Mutating a nanobody against a fish galectin

The target is a galectin from a teleost fish, possibly a single domain of it: MLITINGQVKPNAKMFTVDFLRGKDIAFHFNPRFNEGGKQAIVRNHKMGDRWGKEERGIQTQFPFVPNTPFEMKILCTFNEFKVAVNNTQVLEFKHRIRELSQINRLSIYNDINLASVRAETLP

The starting binder is a nanobody of 120 residues: QVQLQESGGGLVQAGGSLRLSCAASGRTLSNFKVAWFRQTPGKEREFVAAINMRDGHTLYADSVKGRLTISRGNAKNTVSLQMNVLKPDDTAVYYCAANFTLNNGYHVYWGQGTQVTVSS

This is the structural model for those sequences.
């Protein structure tokens, strides 16, 4: 499954969030933060049984989101992990913690982001 | 939580008709936008039709205009896709998706799909 998001970070953004959910649980929480103690970070986690797991913060590039600037983000769910690319450059991977992939049936995008389009594709 | 289940797919000869249904459970669709998409193997998912459940406004892809009709279903909390004058090119898995905006968030739910096969 491939999700393509064309969006724009709001001018004075604090953060935005993309959640992939399995019922009430969050399989993949993707949370760019624009000023966390003066620094930018991308926080990823899962939530199961109303409890957050361990945060992951490493990224493979410089922070890719610029306030008030359009971007294209692709989130690929493979058998083993979520892969995130922004403007055709891979930024991070997140190995699956919730393994029932067929039960992930909800996408939520919220906080300081304006959406132009969201597309979902099923890959062979 | 919302769960979507498609039904009504099957095998039909070219020129024939099918009626697909999308049933929701867990929450009423009254404020949702509901859309049908279709996908053939090796191709990107194609938009087919959408309905705004609040006001009944509809939108159709050019490739299906005049042949397919999206509407609120007869059963409570359902959306129908009436498919007429079917062509072999309409063969695909048809997916129902529902989306809404709440509390400055965008939310999408989707089903597992139903197969439509149109024989020549």
């Amino acid at each position: 499954m491939l999700i393509t998001i064309n969006g724009q970070v709001k001018p004075n953004a604090k953060m935005f969030t993309v959640d992939f959910l399995r019922g009430k649980d969050i399989a993949f929480h993707f949370n760019p933060r624009f000023n966390e103690g003066g620094k930018q970070a991308i926080v990823r986690n899962h939530k199961m049984g109303d409890r957050w797991g361990k945060e992951e913060r490493g990224i493979q590039t410089q922070f890719p989101f610029v306030p008030n600037t359009p971007f294209e983000m692709k989130i690929l769910c493979t058998f083993n992990e979520f892969k995130v690319a922004v403007n055709n450059t891979q930024v991070l991977e997140f190995k699956h913690r919730i393994r029932e992939l067929s039960q992930i049936n909800r996408l939520s995008i919220y906080n300081d982001i304006n959406l132009a389009s969201v597309r979902a594709e099923t890959l062979p | 939580q919302v769960q979507l289940q498609e039904s009504g797919g099957g095998l039909v000869q070219a020129g024939g008709s099918l009626r697909l249904s999308c049933a929701a459970s867990g929450r009423t669709l009254s404020n949702f936008k509901v859309a049908w998409f279709r996908q053939t193997p090796g191709k990107e998912r194609e938009f087919v039709a959408a309905i705004n459940m609040r006001d009944g406004h509809t939108l159709y892809a050019d490739s299906v205009k005049g042949r397919l009709t999206i509407s609120r279903g007869n059963a409570k909390n359902t959306v129908s896709l009436q498919m007429n004058v079917l062509k072999p090119d309409d063969t695909a898995v048809y997916y129902c998706a529902a989306n809404f905006t709440l509390n400055n968030g965008y939310h999408v739910y989707w089903g597992q799909g139903t197969q439509v096969t149109v024989s020549s």

Residues are numbered sequentially along each chain, not by an antibody scheme. Every structure and binding effect here is a computed prediction, and nothing has been measured.

The site centers on a target strand running from Asn105 to Tyr110. The binder's CDR3 loop and the framework residue Trp110 lie along it, with backbone hydrogen bonds from binder Tyr106, Val108 and Trp110 to target Ile109, Leu107 and Asn105, respectively. Side chains along a strand alternate in direction, so target Leu107 and Ile109 offer a hydrophobic face, and Arg106 and Ser108 a polar one. Each mutant is made from and compared with the incumbent, the best design so far.

Binder His107 hydrogen-bonds to target Ser108 and rests against it. What does His107→Asp do?

Result: Predicted binding is far weaker, and the starting design stays. The mutant has no reliable binding pose, so its contacts cannot explain why.

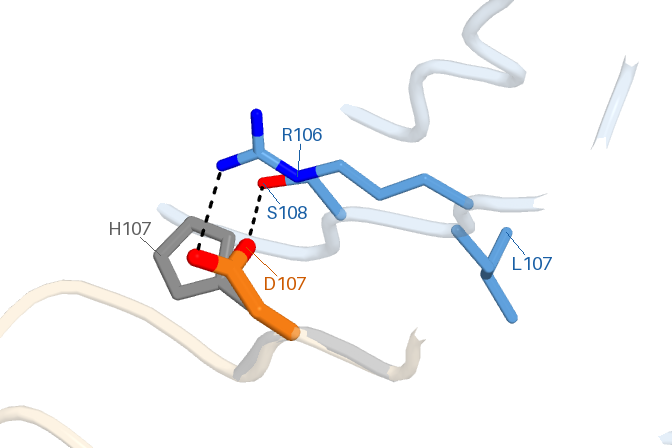
His107→Asp beside target Arg106, Leu107 and Ser108, with the old side chain gray, the new one orange and the target's residues blue. The close-ups each come from a single predicted structure, whose polar contacts are dashed; the text follows the consensus of the predictions, so the two can differ.

Binder Gly105 only grazes target Ile109 and Tyr110, while binder Tyr106 lies against target Ile109, Leu115 and Val118. What follows from Gly105→Val with Tyr106→His?

Result: Predicted binding is about the same, and the incumbent stays. Val105 meets target Tyr110, while His106 keeps the backbone bond but loses target Val118. A gain and a loss may be cancelling.

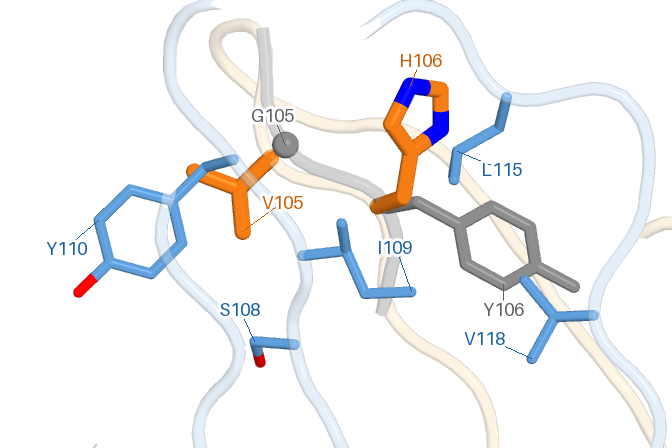
Gly105→Val and Tyr106→His with target Ile109, Tyr110, Leu115 and Val118.

In CDR3, Phe100 has no lasting target contact, and Val108 makes only its backbone bond to target Leu107. How does Phe100→Arg with Val108→Phe fare?

Result: This mutant is expected to be a stronger binder and becomes the incumbent. Phe108 keeps the backbone bond and settles against target Leu107 and Ala120, while Arg100 finds no regular partner. The ring plausibly covers hydrophobic surface that valine cannot reach, though the two mutations are not separated.

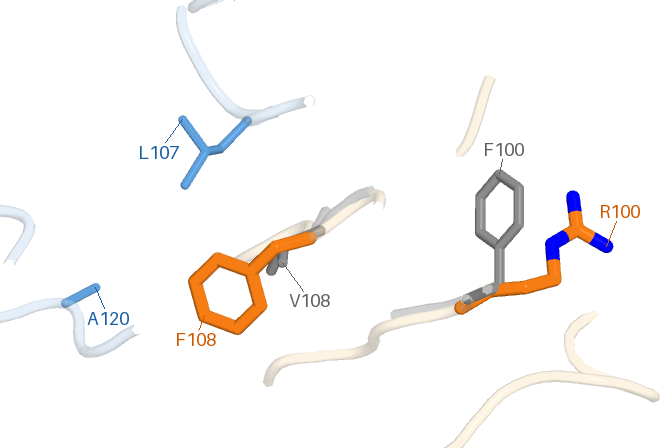
Val108→Phe and Phe100→Arg, with target Leu107 and Ala120.

Binder Gly105 still just brushes the target, and binder Tyr109 leans on target Arg106. What about Gly105→Ser with Tyr109→Asp?

Result: Predicted binding is much weaker, with no dependable pose, and both mutations are dropped. Aspartate might seem a natural partner for arginine, but it lacks the broad ring that lies against that side chain. Serine's share is unknown.

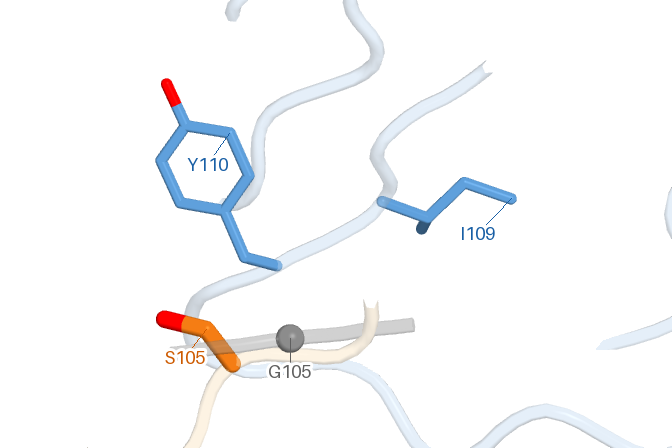
Gly105→Ser near target Ile109 and Tyr110.

His57, in CDR2, has no persistent target contact, and binder Gly105 skims target Ile109 and Tyr110. What comes of His57→Ser with Gly105→Glu?

Result: Predicted binding is stronger, and both mutations carry forward. Glu105 lies against target Tyr110, while Ser57 stays out of the interface. Binder Gln39 and Trp110 also gain hydrogen bonds, to target Thr122 and the backbone of Ile104. Giving position 105 a side chain may help, though it is not the only change.

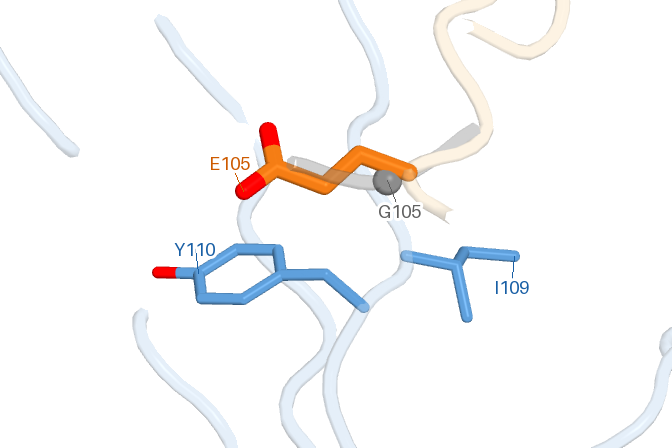
Gly105→Glu near target Ile109 and Tyr110.

Binder Glu105 touches target Tyr110, and binder Tyr109 both leans on and hydrogen-bonds to target Arg106. How does Glu105→Phe with Tyr109→Gln compare?

Result: The mutant is expected to be a far weaker binder, lacks a credible pose and is set aside. Phenylalanine may be too bulky here, or glutamine a poor substitute for the tyrosine ring.

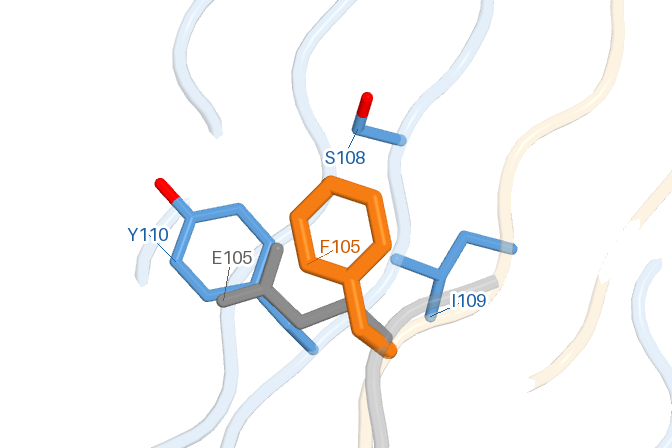
Glu105→Phe beside target Ser108, Ile109 and Tyr110.

Binder Tyr106 covers target Ile109, Leu115 and Val118, and binder His107 now hydrogen-bonds to target Arg106 and Ser108. What happens with Tyr106→Leu and His107→Asp?

Result: Predicted binding is far weaker, with no trustworthy pose, so the incumbent holds. Leucine is hydrophobic but may not span the patch as a ring does. This mutant alone cannot tell the two mutations apart.

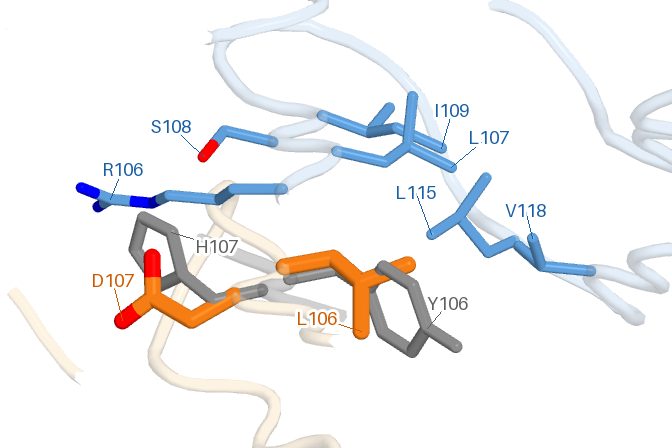
Tyr106→Leu and His107→Asp, laid onto the earlier design's pose, with target Arg106, Ser108, Ile109, Leu115 and Val118.

Binder His107 retains its hydrogen bonds to target Arg106 and Ser108. What does His107→Asp do by itself in this incumbent?

Result: The mutant is expected to be a stronger binder and takes over. Asp107 forms a salt bridge with target Arg106 and hydrogen-bonds to Ser108, and binder Glu105 gains the same interactions. This points to Leu106 as the trouble in the previous mutant. Since Asp107 has the opposite effect in the starting design, its benefit depends on background. Perhaps the intervening mutations steady the loop enough for the charges to pair.

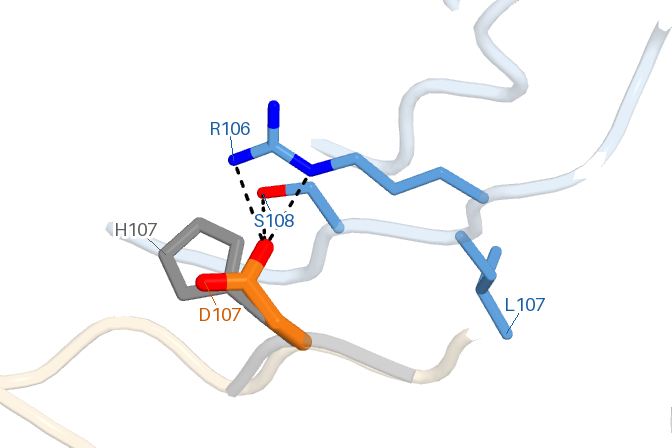
His107→Asp beside target Arg106, Leu107 and Ser108.

Met53, in CDR2, has no stable target contact, while binder Glu105 engages target Arg106, Ser108 and Tyr110. What is the effect of Met53→Trp with Glu105→Ile?

Result: Predicted binding is stronger, making this the new incumbent. Ile105 gives up the salt bridge and hydrogen bond and keeps only the contact with target Tyr110, and Trp53 gains no steady partner. The contacts do not explain the gain, although branched isoleucine may suit both the neighboring ring and a strand-like backbone.

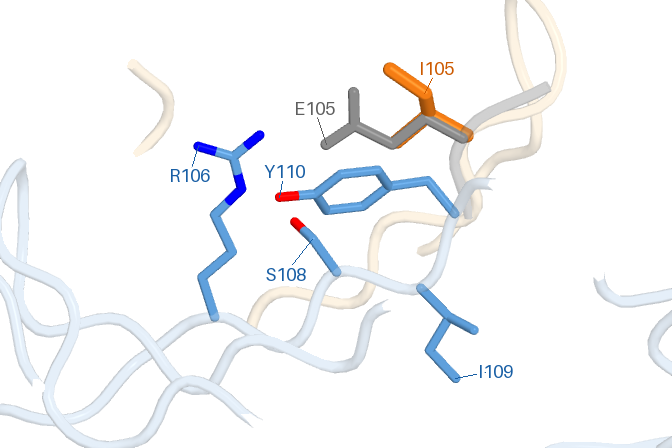
Glu105→Ile with target Arg106, Ser108, Ile109 and Tyr110.

Binder Phe108 sits on target Leu107 and Ala120, and binder Tyr109 on target Arg106. Where does Phe108→Leu with Tyr109→Glu lead?

Result: Much weaker binding is predicted, without a reliable pose, and neither mutation is kept. Two neighboring rings disappear together, and an acid near target Arg106 apparently cannot make up for them.

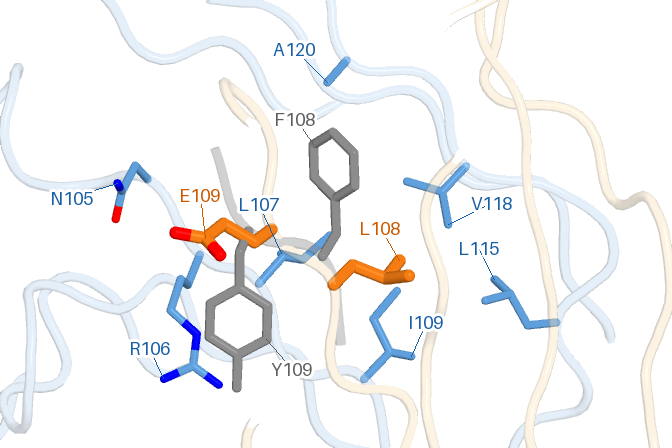
Phe108→Leu and Tyr109→Glu with target Arg106, Leu107 and Ala120.

Asn99, in CDR3, has no regular target contact, and binder Phe108 covers target Leu107 and Ala120. How does Asn99→Glu with Phe108→Ala do?

Result: This one is expected to be a weaker binder, so the incumbent remains. Ala108 preserves the backbone bond but loses the side-chain contacts, and Glu99 adds none. Uncovered hydrophobic surface is the likely cost.

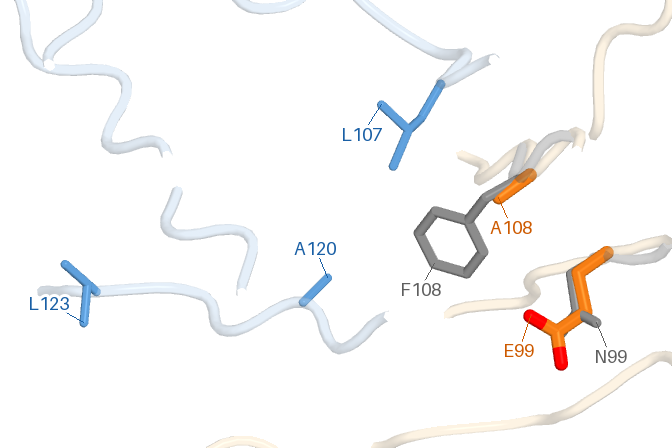
Phe108→Ala and Asn99→Glu, with target Leu107, Ala120 and Leu123.

Binder Ile105 rests on target Tyr110, and binder Tyr106 on target Ile109, Leu115 and Val118. What do Ile105→Leu and Tyr106→Leu bring?

Result: Predicted binding is far weaker, no convincing pose emerges, and the mutant is discarded. Leu106 again accompanies a large loss, suggesting that the position needs a ring, though Leu105 may contribute.

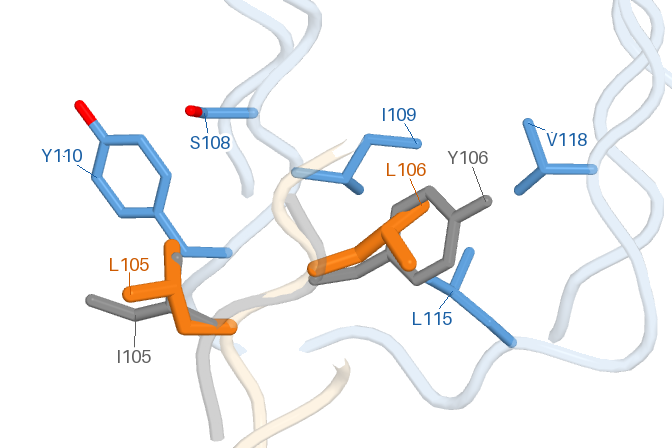
Ile105→Leu and Tyr106→Leu with target Ile109, Tyr110, Leu115 and Val118.

Binder Ile105 touches target Tyr110, while binder Asp107 bonds to target Arg106 and Ser108. What about Ile105→Phe with Asp107→Leu?

Result: A far weaker binder is expected, again without a dependable pose, and the incumbent stands. Leucine can form neither of aspartate's polar bonds. Phe105 is also suspect, having now appeared in two such mutants, but never alone.

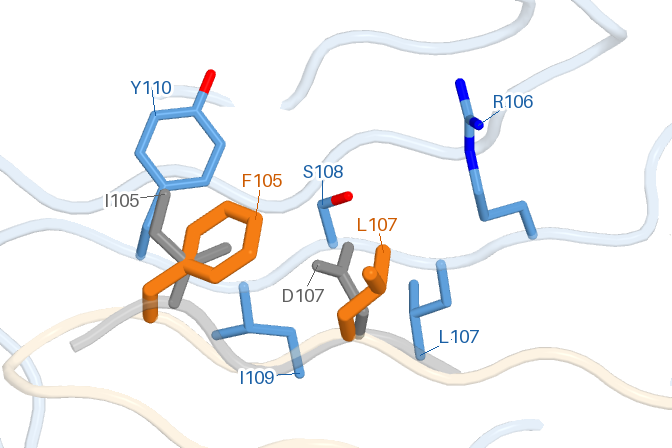
Ile105→Phe and Asp107→Leu with target Arg106, Ser108 and Tyr110.

Arg54, in CDR2, makes no lasting target contact, and binder Phe108 reaches target Leu107 and Ala120. How does Arg54→Pro with Phe108→Ile compare?

Result: Predicted binding is weaker, and the mutations are left behind. Ile108 keeps the backbone bond and still touches target Leu107, but falls short of Ala120. Reach probably matters, although Pro54 could also disturb its own loop.

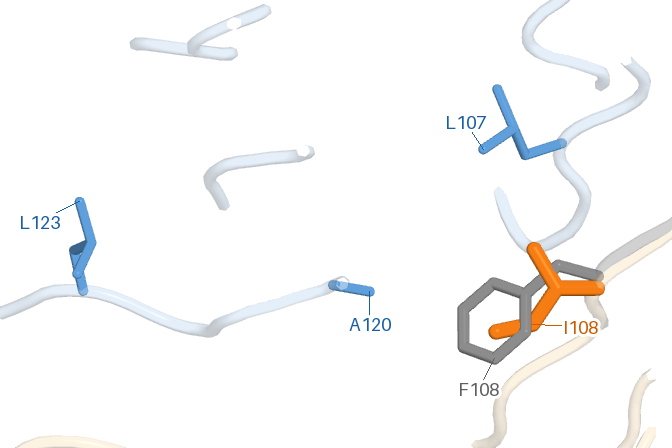
Phe108→Ile beside target Leu107, Ala120 and Leu123.

Binder Ile105 meets target Tyr110, and binder Tyr106 spans target Ile109, Leu115 and Val118. What follows from Ile105→Val with Tyr106→Phe?

Result: The mutant is expected to be a weaker binder and is not adopted. Both new residues keep the same partners, so the contacts leave the loss unexplained. The missing methyl group or hydroxyl could matter.

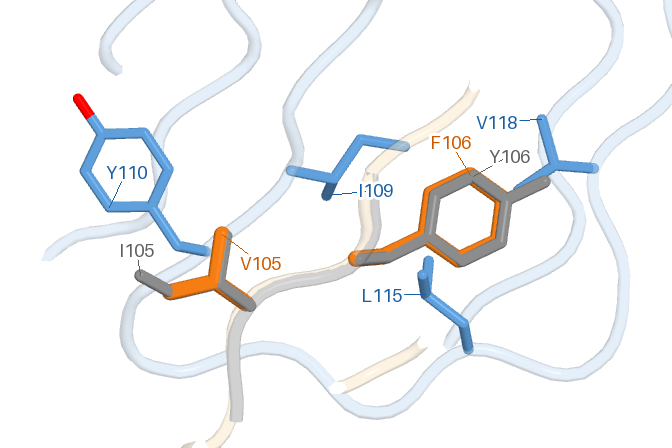
Ile105→Val and Tyr106→Phe with target Ile109, Tyr110, Leu115 and Val118.

Binder Phe108 lies on target Leu107 and Ala120, and binder Tyr109 bonds to target Arg106. What does Phe108→Met with Tyr109→Pro do?

Result: Predicted binding is much weaker, with no credible pose, and the incumbent is unchanged. Both rings are lost, and proline's constrained backbone may disrupt the strand pairing on either side.

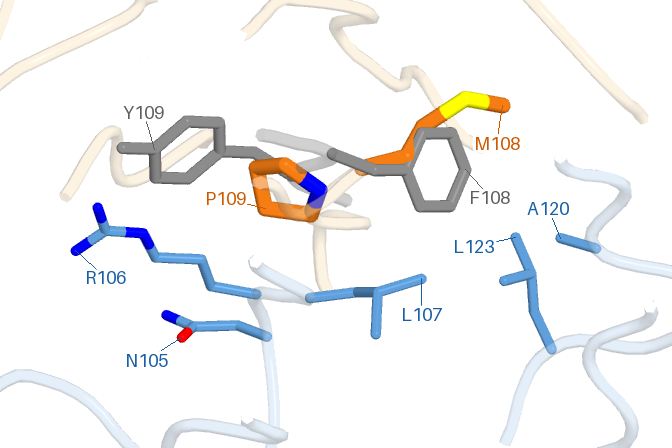
Phe108→Met and Tyr109→Pro, laid onto the earlier design's pose, with target Arg106, Leu107 and Ala120.

The best design overall carries Met53→Trp, His57→Ser, Phe100→Arg, Gly105→Ile, His107→Asp and Val108→Phe. Its modelled interface is confident, and it is expected to be a far stronger binder than the start: QVQLQESGGGLVQAGGSLRLSCAASGRTLSNFKVAWFRQTPGKEREFVAAINWRDGSTLYADSVKGRLTISRGNAKNTVSLQMNVLKPDDTAVYYCAANRTLNNIYDFYWGQGTQVTVSS

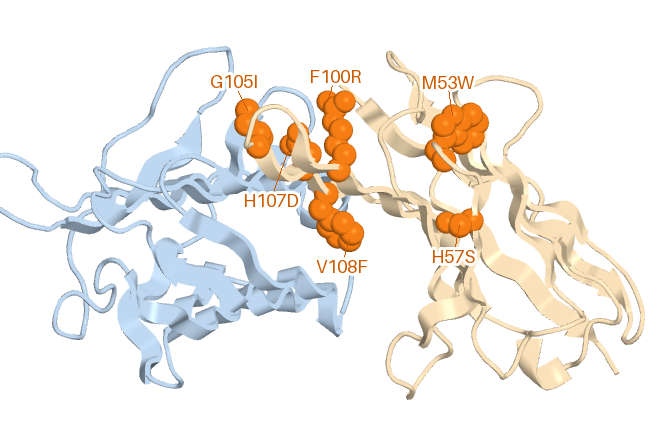
The final complex, with the target pale blue, the binder pale orange and the side chains that differ from the start as orange spheres.

The predictions favor a binder that pairs its backbone with the target strand and matches both faces. On the hydrophobic face, they favor tyrosine at binder position 106, over target Ile109, Leu115 and Val118, and phenylalanine at 108, reaching target Leu107 and Ala120. Binder Trp110, never varied, continues this face against target Met1, Leu107, Leu123 and Pro124. On the polar face, they favor tyrosine at 109 against target Arg106, isoleucine at 105 against target Tyr110, and aspartate at 107 for target Arg106 and Ser108, though only in a suitable background.

They disfavor leucine at binder positions 106 and 107, smaller side chains at 108, replacing Tyr109 and possibly phenylalanine at 105, with the caution that all these were tried alongside another mutation. Binder Trp53, Ser57 and Arg100 make no steady target contact, and their own value remains unknown.